# Fitting an antibody to a WYL domain

One arginine on the target, a WYL domain-containing protein, sits where the two chains of our starting antibody meet. A heavy-chain tyrosine leans on it while the light-chain backbone hydrogen-bonds to it. Around it lies a surface of mixed greasy and charged side chains.

The target: MKVYMQPIESIVWFTKEGIPHPIRFRIQAEDQTYRVIKVSRIITRQEEKVAGNRMLIFRCQSEINGLLRVFELKYEINTCKWYLYKI

The starting antibody Fv: VH: EVQLQQSGAELVRPGSSVKISCKGSGYTFTILYMNWVKQRPGQGLEWIGQIFPEDGKTNYNGKFKGKATLTADKSSSTAYMQLSSLTSEDSAVYFCASNDEDNLENFAFWGQGTSVTVSS VL: DIVLTQSPASLTVSLGQRATISCRASESLRESDINFLHWYQQKPGQPPKLLIYRASNLHSGIPARFSGSGSRTDFTLTINPVEADDVATYYCQQGIKAPITFGGGTKLEIK

The two are predicted to dock like this:
């Protein structure tokens, strides 16, 4: 299985209870321009502990380049960093 | 083990419609996309479209808009494709394919194919 | 639509030799350092079978004699060594944008 762990810039809504909901993020195209990807649906969310780090994994759905895709974002709780994990 | 079981071969008349099915097992049917692919005899592969079974959301190759209609039944873990206004150009083997739940590859698993023959 | 051009259309190799199949895309298949190019094997009367995903990743259960390389627009499937079971047609497929498209296929024959 291949995982990506590419750092991403993201806009995330945190509820007043501190629960994150990724709203959109951007990825860099080959020509160094950015593409904004809106998170259309969060299908599942999981928490895991990897090498002592607490992570939240969001399986998401969006239309990307005209295709409906399932992908995963990962949130590293201790650092507040977001990653493109699987696509 | 992921399995996609398709319905049997169809022999149909021009101008009619046909509906073929693809039943998925061994994975969570509702959280992955189901894709459909056409292959004419001795020819390559053409993507028809995809469906997300949880909410029925679809996306079609423009070439097949109006020809193919994709639906899914969550309770039976079955996806369907209806082909309308059949012509000899629609004679082909039709495959369903799903993505891998672990690595999310869109065409990781394939059904055995359903042969549709349109004969006048 | 992204056009995928495979070459050669057919090839004949001796058992135990290396087979090399090329796929060229009309536009880049690379985004976020991921190449959305996949390889399939298809035998007569059977569905396609995924071999390599995202240019170079071996799918589960596929022998290590299959490998993929390349980036952006130029991709290669290598079978080394070729075995009798490898007689089939091979397709590349791009998954970067709609509509999803496939290459025209390369028929591999032994001897």
């Amino acid at each position: 299985m291949k995982v990506y762990m590419q750092p991403i810039e993201s806009i995330v809504w945190f509820t007043k209870e501190g629960i994150p909901h990724p709203i959109r993020f951007r990825i860099q195209a080959e020509d160094q321009t950015y593409r904004v990807i809106k998170v259309s649906r969060i299908i599942t969310r999981q928490e895991e502990k990897v090498a002592g780090n607490r992570m939240l994994i969001f399986r998401c759905q969006s239309e990307i380049n005209g295709l409906l895709r399932v992908f995963e974002l990962k949130y590293e709780i201790n650092t507040c960093k977001w990653y493109l994990y699987k696509i | 083990e992921v399995q996609l079981q398709q319905s049997g071969a169809e022999l149909v008349r021009p101008g009619s419609s046909v509906k073929i099915s693809c039943k998925g097992s061994g994975y969570t049917f509702t959280i992955l996309y189901m894709n459909w692919v056409k292959q004419r005899p001795g020819q390559g592969l053409e993507w028809i479209g995809q469906i997300f079974p949880e909410d029925g959301k679809t996306n079609y190759n423009g070439k097949f808009k109006g020809k193919a209609t994709l639906t899914a039944d969550k309770s039976s873990s079955t996806a369907y494709m209806q082909l309308s206004s059949l012509t000899s150009e629609d004679s082909a083997v039709y495959f369903c394919a799903s993505n891998d739940e672990d690595n999310l590859e869109n065409f990781a698993f394939w059904g055995q194919g359903t042969s549709v023959t349109v004969s006048s | 639509d992204i056009v995928l051009t495979q070459s050669p259309a057919s090839l004949t190799v001796s058992l135990g030799q290396r087979a090399t199949i090329s796929c060229r895309a009309s536009e880049s298949l690379r985004e976020s350092d991921i190449n959305f190019l996949h390889w399939y094997q298809q035998k007569p009367g059977q569905p396609p079978k995924l071999l390599i995903y995202r240019a170079s990743n071996l799918h589960s259960g596929i022998p290590a004699r299959f490998s993929g390389s390349g980036s952006r627009t130029d991709f290669t499937l290598t079978i080394n060594p070729v075995e009798a079971d490898d007689v089939a047609t091979y397709y590349c497929q791009q998954g970067i944008k709609a509509p999803i498209t496939f290459g025209g296929g390369t028929k591999l024959e032994i001897k």

Every structure and outcome here is computed, with designs judged at their predicted interface, and nothing is measured. Numbering runs sequentially along each chain. Each design applies its swaps to the incumbent, the best design so far.

## Design 1

Heavy-chain T58->V + light-chain A98->V seems to hurt predicted binding badly. The variant has no reliable pose to inspect. In the incumbent, T58 in CDR-H2 only grazes target L68, whereas A98 in CDR-L3 nestles against target G66 and L67 and pairs backbones with N65. A branched valine may crowd that close approach, though the swaps are not tested apart.

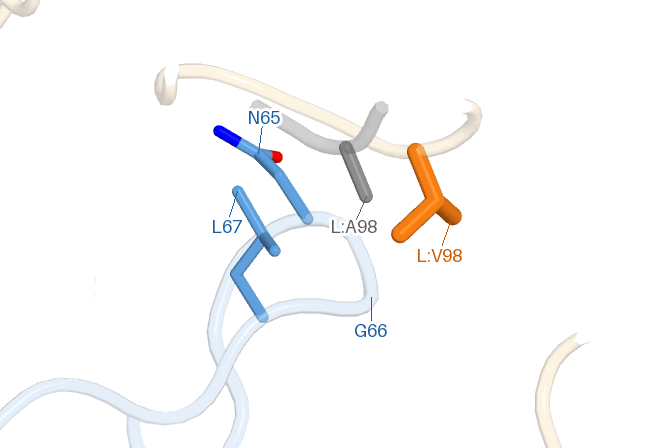
Light-chain A98->V beside target N65, G66 and L67, with the old side chain gray, the new one orange and the target's residues blue. Throughout, dashed lines are the polar contacts of just the one model drawn; the text goes by what most predictions agree on, which may be fewer bonds.

## Design 2

With heavy-chain D55->L + L104->Y, predicted binding deteriorates versus the incumbent. In CDR-H2, leucine lies against target R41 and Q61 but cannot make the aspartate's salt bridge to R41. In CDR-H3, tyrosine keeps target V70 and F71 while trading K86 for I87. The lost charge pair is a plausible cost, even though heavy-chain D102 gains one with K86.

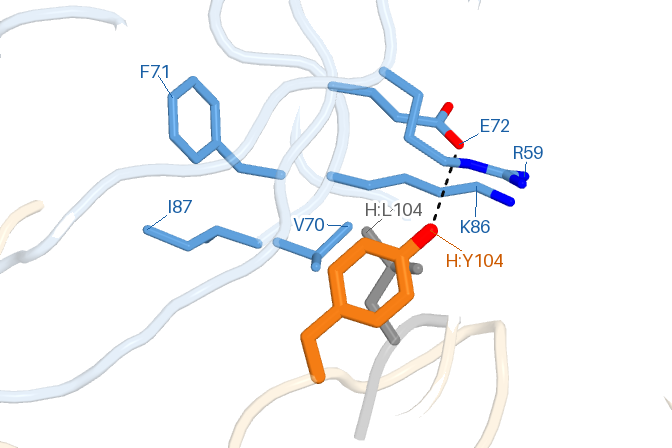
Heavy-chain L104->Y among target R59, V70, F71, E72, K86 and I87.

## Design 3

If we introduce heavy-chain E54->W + K57->T, we see far looser predicted binding. No trustworthy pose emerges. Both sites are in CDR-H2, where E54 brushes target R41 and K57 rests on target L68. A bulky ring may not fit, or threonine may be too short to cover the leucine.

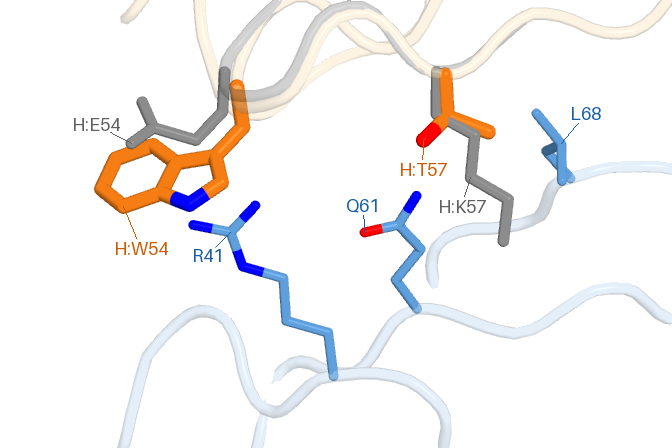
Heavy-chain E54->W + K57->T, laid onto the earlier design's pose, near target R41, Q61 and L68.

## Design 4

Given heavy-chain I31->T + light-chain S32->F, the model expects improved binding. In CDR-L1, serine offers just a backbone hydrogen bond to target Q6, while phenylalanine settles among target Y4, I27, I37, I64, L84 and I87. Neighbouring light-chain D33 gains a salt bridge to target K2. In CDR-H1, threonine gives up the isoleucine's contact with target I43. Covering the greasy patch probably outweighs that loss, and both swaps carry forward.

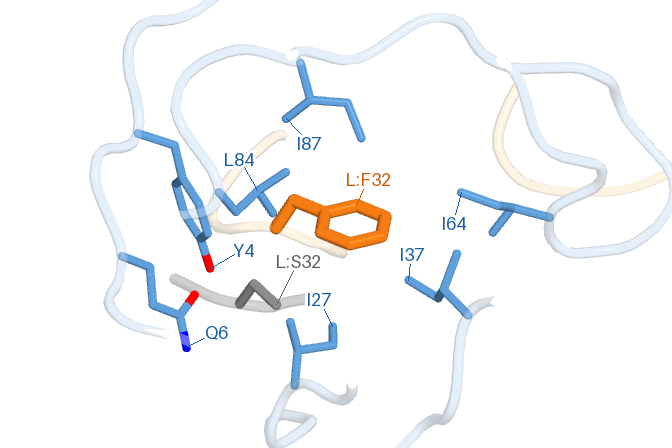
Light-chain S32->F with target Y4, Q6, I27, I37, I64, L84 and I87.

## Design 5

Light-chain D33->W + A98->Y appears to hurt predicted binding severely. Tryptophan lies on target Y4, A29 and E30 but forfeits the salt bridge and backbone hydrogen bond to K2. Tyrosine still touches target G66 and L67, yet its backbone bond to N65 is gone. So are the bonds from light-chain I96 to N65 and heavy-chain N59 to G66, which suggests that bulk pushes this target loop away.

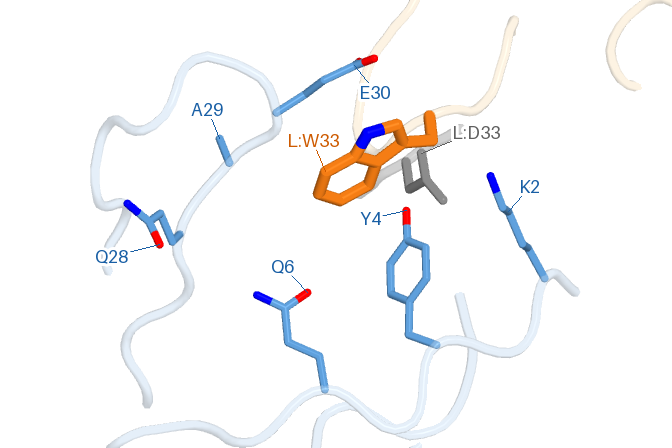
Light-chain D33->W near target K2, Y4, Q6, Q28, A29 and E30.

## Design 6

With heavy-chain D102->L + light-chain F32->P, predicted binding falls far below the incumbent's. The model cannot settle on a pose. D102, in CDR-H3, only skims target M1 in the incumbent, so the proline looks more suspect: it removes the ring from the hydrophobic patch and constrains the CDR-L1 backbone.

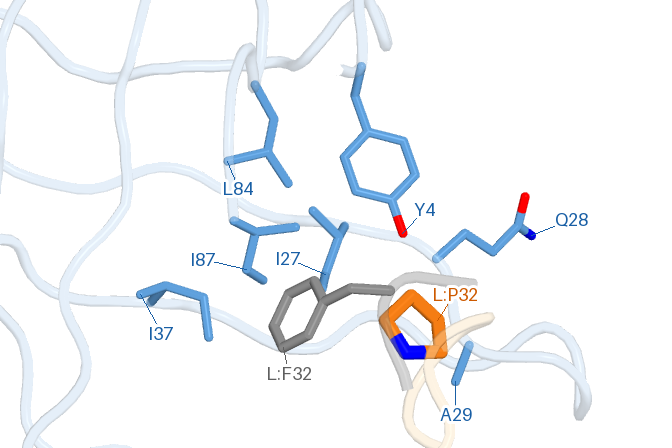
Light-chain F32->P near target Y4, I27, Q28, A29, I37, L84 and I87.

## Design 7

Introduce heavy-chain L32->N + Y33->L, and predicted binding tightens. In the incumbent, the CDR-H1 tyrosine packs only on target L68, while leucine reaches L68, R69 and V70. Neither residue at position 32 makes steady contact. Heavy-chain T31 now meets target I43, W47 meets L67, and Q50 bonds to the L68 backbone, although light-chain D33 lets go of K2. The smaller side chain may let the heavy chain seat better. Both swaps join the incumbent.

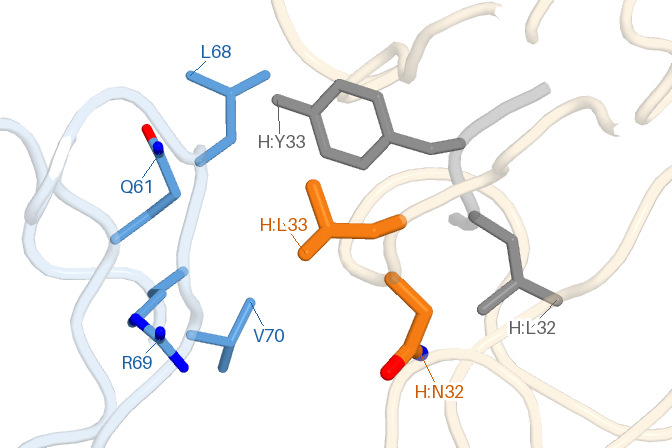
Heavy-chain L32->N + Y33->L beside target Q61, L68, R69 and V70.

## Design 8

Given light-chain F32->Y + N57->S, the model expects essentially unaltered binding. Tyrosine loses touch with target Y4 but still covers I27, I37, L84 and I87, so the patch seems to tolerate a hydroxyl. Position 57, in CDR-L2, only brushes target K2 either way. The incumbent stays.

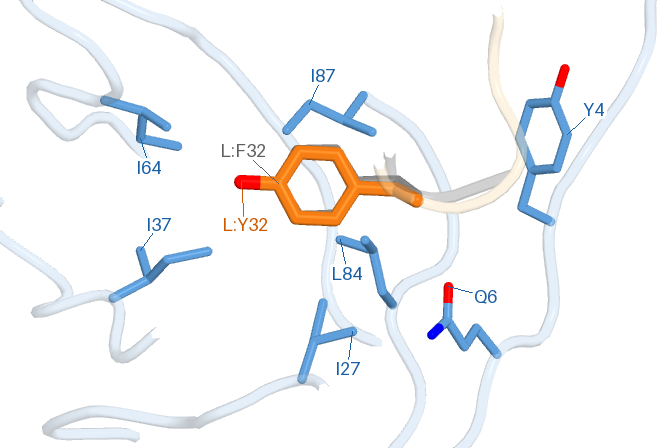
Light-chain F32->Y among target Y4, Q6, I27, I37, I64, L84 and I87.

## Design 9

Heavy-chain L104->M + light-chain G95->N seems not to matter for predicted binding. Flexible methionine keeps target V70, F71 and K86 and extends to R59 and E72. Position 95, in CDR-L3, bonds to target R69 through its backbone, which asparagine does as well as glycine. Heavy-chain E105 gains a salt bridge to R69 while D102 loses its backbone bond to K86. Neither swap is kept.

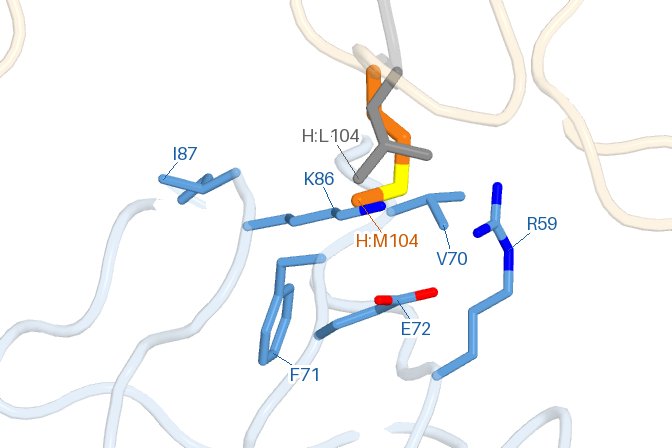
Heavy-chain L104->M with target R59, V70, F71, E72, K86 and I87.

## Design 10

With light-chain E31->D + F32->V, predicted binding holds about steady, leaving the incumbent in place. The shorter acid keeps the salt bridge to target R35 but drops the hydrogen bond to N65. Valine still reaches target Y4, I27 and L84, though not I37 or I87. A negative charge beside a hydrophobic side chain may matter more here than exact size.

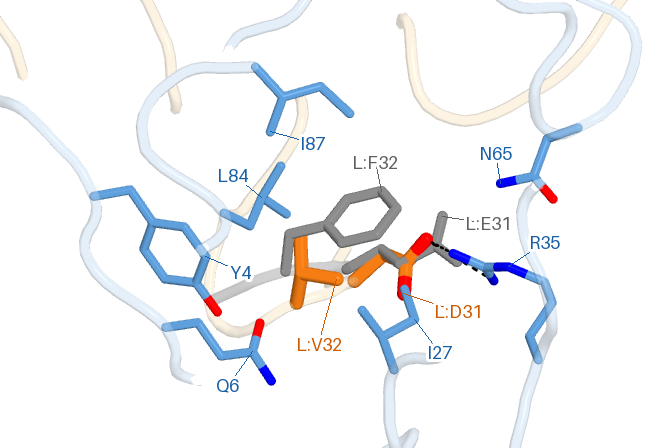
Light-chain E31->D + F32->V near target Y4, Q6, I27, R35, N65, L84 and I87.

## Design 11

If we introduce heavy-chain Q50->V + light-chain E31->M, the prediction is looser binding. Valine, in CDR-H2, loses both the glutamine's packing on target L68 and its hydrogen bond to that backbone. Methionine rests on target R35 and I64, but without the salt bridge to R35 or the hydrogen bond to N65. Each swap removes a polar anchor, so either could be responsible.

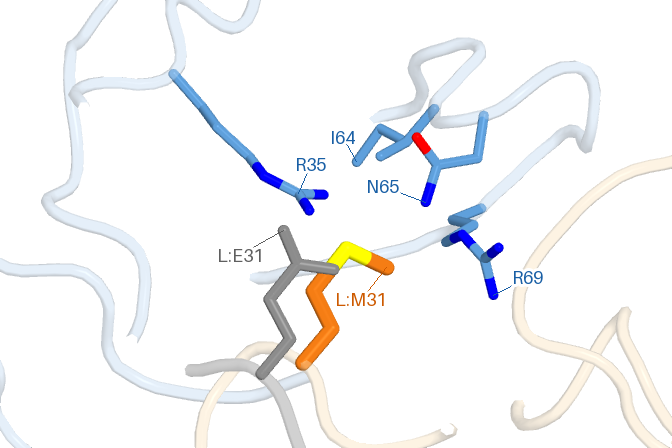
Light-chain E31->M beside target R35, I64, N65 and R69.

## Design 12

Given heavy-chain D102->L + light-chain G95->V, the model expects diminished binding. Leucine packs on target M1, but the backbone bond to K86 disappears, as does heavy-chain E101's to R59. Valine preserves the backbone bond to target R69, so its contacts reveal no cost. D102->L retains a pose here, which suggests it is not enough alone to explain design 6.

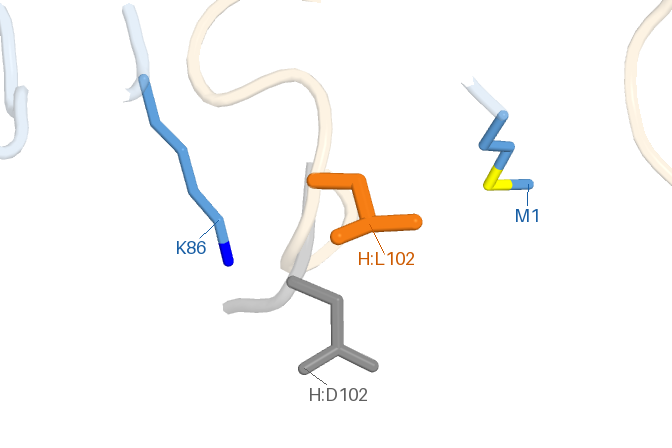
Heavy-chain D102->L near target M1 and K86.

## Design 13

Heavy-chain F52->I + light-chain F36->Y looks harmful to predicted binding. The CDR-H2 phenylalanine spans target R41, I43 and Q61, whereas isoleucine leaves them for L68. In CDR-L1, tyrosine turns a glancing contact with target R69 into packing and a hydrogen bond. However, heavy-chain L33 loses R69, and D102 and L104 lose K86. The new bond may come at the price of those contacts.

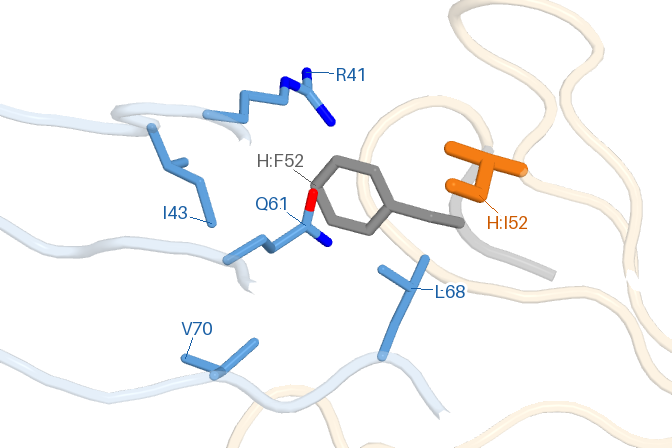
Heavy-chain F52->I with target R41, I43, Q61, L68 and V70.

## Design 14

With light-chain D33->T alone, predicted binding declines from the incumbent's. Aspartate packs on target Y4, while threonine only grazes Y4 and Q6. Across the interface, heavy-chain E101 and D102 lose their backbone bonds to target R59 and K86, though T31 and N32 pick up R59. The cost belongs to this swap, and the weakened Y4 contact may be part of the reason.

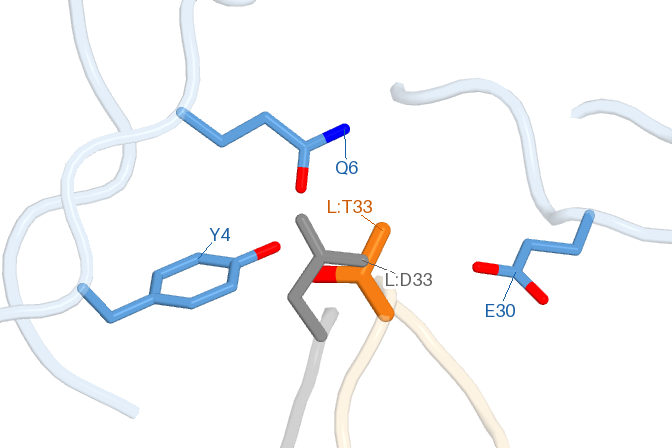
Light-chain D33->T near target Y4, Q6 and E30.

## Design 15

If we introduce heavy-chain F52->L, we see tighter predicted binding. Leucine keeps target Q61 and releases R41 and I43. Heavy-chain E54 takes over I43, and T31 and N32 hydrogen-bond to target R59 in place of E101. Those R59 bonds also appear in designs 12 and 14, so they cannot explain the gain alone. Leucine may make room for its neighbours while holding Q61, which isoleucine does not hold. The swap carries forward.

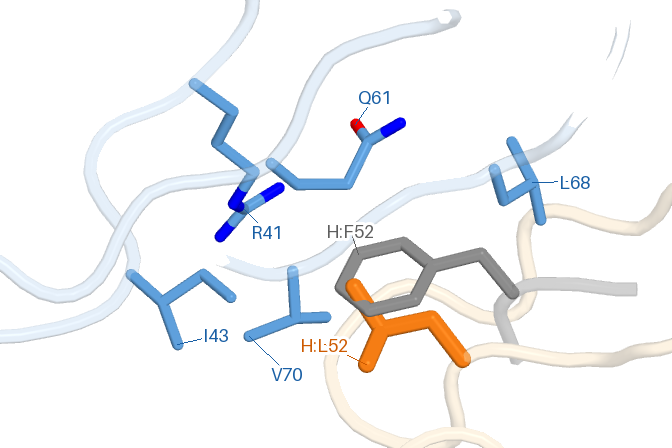
Heavy-chain F52->L among target R41, I43, Q61, L68 and V70.

## Design 16

Given heavy-chain D100->T + E105->V, both in CDR-H3, the model expects weaker binding. Threonine makes a backbone bond to target R59 where aspartate has no steady contact, but heavy-chain T31 loses its own. Valine abandons the glutamate's packing on target R69. Removing acids near these arginines probably makes the loop a poorer electrostatic match.

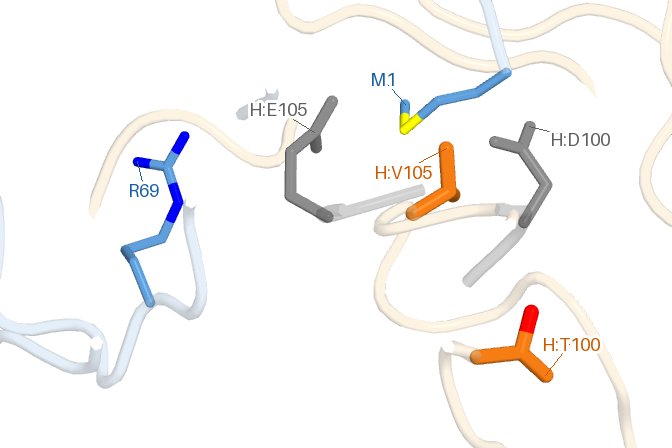
Heavy-chain D100->T + E105->V near target M1 and R69.

## Design 17

Heavy-chain N32->W + light-chain F36->Q seems to hurt predicted binding greatly. Tryptophan packs on target R59 and V70, but the hydrogen bonds from heavy-chain positions 31 and 32 to R59 vanish. Glutamine skims target R69 just as phenylalanine does, while heavy-chain E105 loses that arginine. The big ring may crowd a polar spot, though losing F36 could also unsettle the antibody's loops.

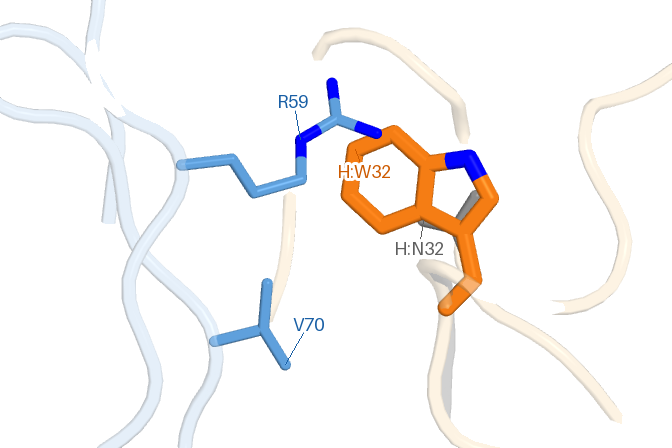
Heavy-chain N32->W beside target R59 and V70.

## Design 18

With heavy-chain T58->D + light-chain I96->S, predicted binding stays about level with the incumbent's, and neither swap is kept. Position 58 still only grazes target L68. Position 96, in CDR-L3, bonds to target N65 through its backbone, which likely explains why serine can stand in for isoleucine.

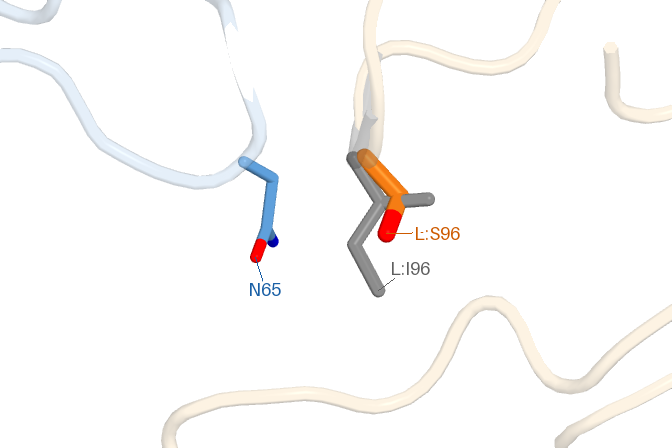
Light-chain I96->S next to target N65.

## What this target wants

Design 15 is the best overall, carrying heavy-chain I31->T + L32->N + Y33->L + F52->L and light-chain S32->F. Its modelled interface is confident, and its predicted binding is far better than the starting antibody's.

The final design: VH: EVQLQQSGAELVRPGSSVKISCKGSGYTFTTNLMNWVKQRPGQGLEWIGQILPEDGKTNYNGKFKGKATLTADKSSSTAYMQLSSLTSEDSAVYFCASNDEDNLENFAFWGQGTSVTVSS VL: DIVLTQSPASLTVSLGQRATISCRASESLREFDINFLHWYQQKPGQPPKLLIYRASNLHSGIPARFSGSGSRTDFTLTINPVEADDVATYYCQQGIKAPITFGGGTKLEIK

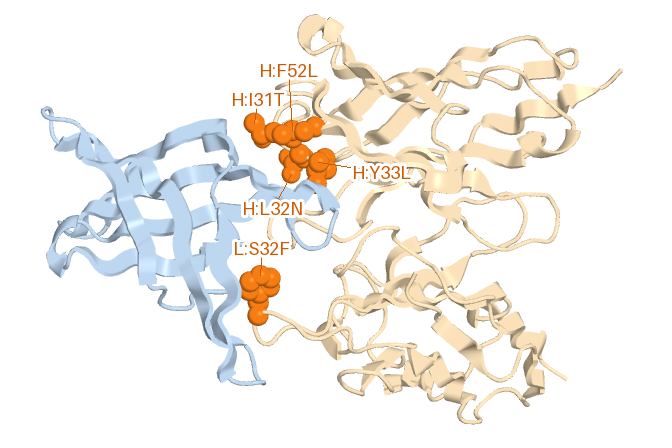
The final complex, with the target pale blue, the binder pale orange and side chains that differ from the start as orange spheres.

The predictions favor hydrophobic cover at light-chain 32, over target I27, I37, L84 and I87. Phenylalanine suits it, and tyrosine and valine appear tolerated. On the heavy chain they favor medium-sized nonpolar side chains: leucine at 33 against target L68 and V70, leucine at 52 against Q61, and leucine or methionine at 104 against V70 and F71.

Around that packing, they favor acids facing the target's basic residues: light-chain 31 at R35, and heavy-chain 54 and 55 at R41, 102 at K86 and 105 near R69. They also favor heavy-chain N32 at target R59, heavy-chain Q50 at the L68 backbone, and light-chain D33, where even a lone threonine swap is costly. Small light-chain A98 appears to let CDR-L3 pair backbones with target N65.

The choices to avoid, mostly inferred from paired swaps, are extra bulk at light-chain 98, proline at light-chain 32, tryptophan at heavy-chain 32 or 54 or light-chain 33, and greasy replacements for the polar anchors.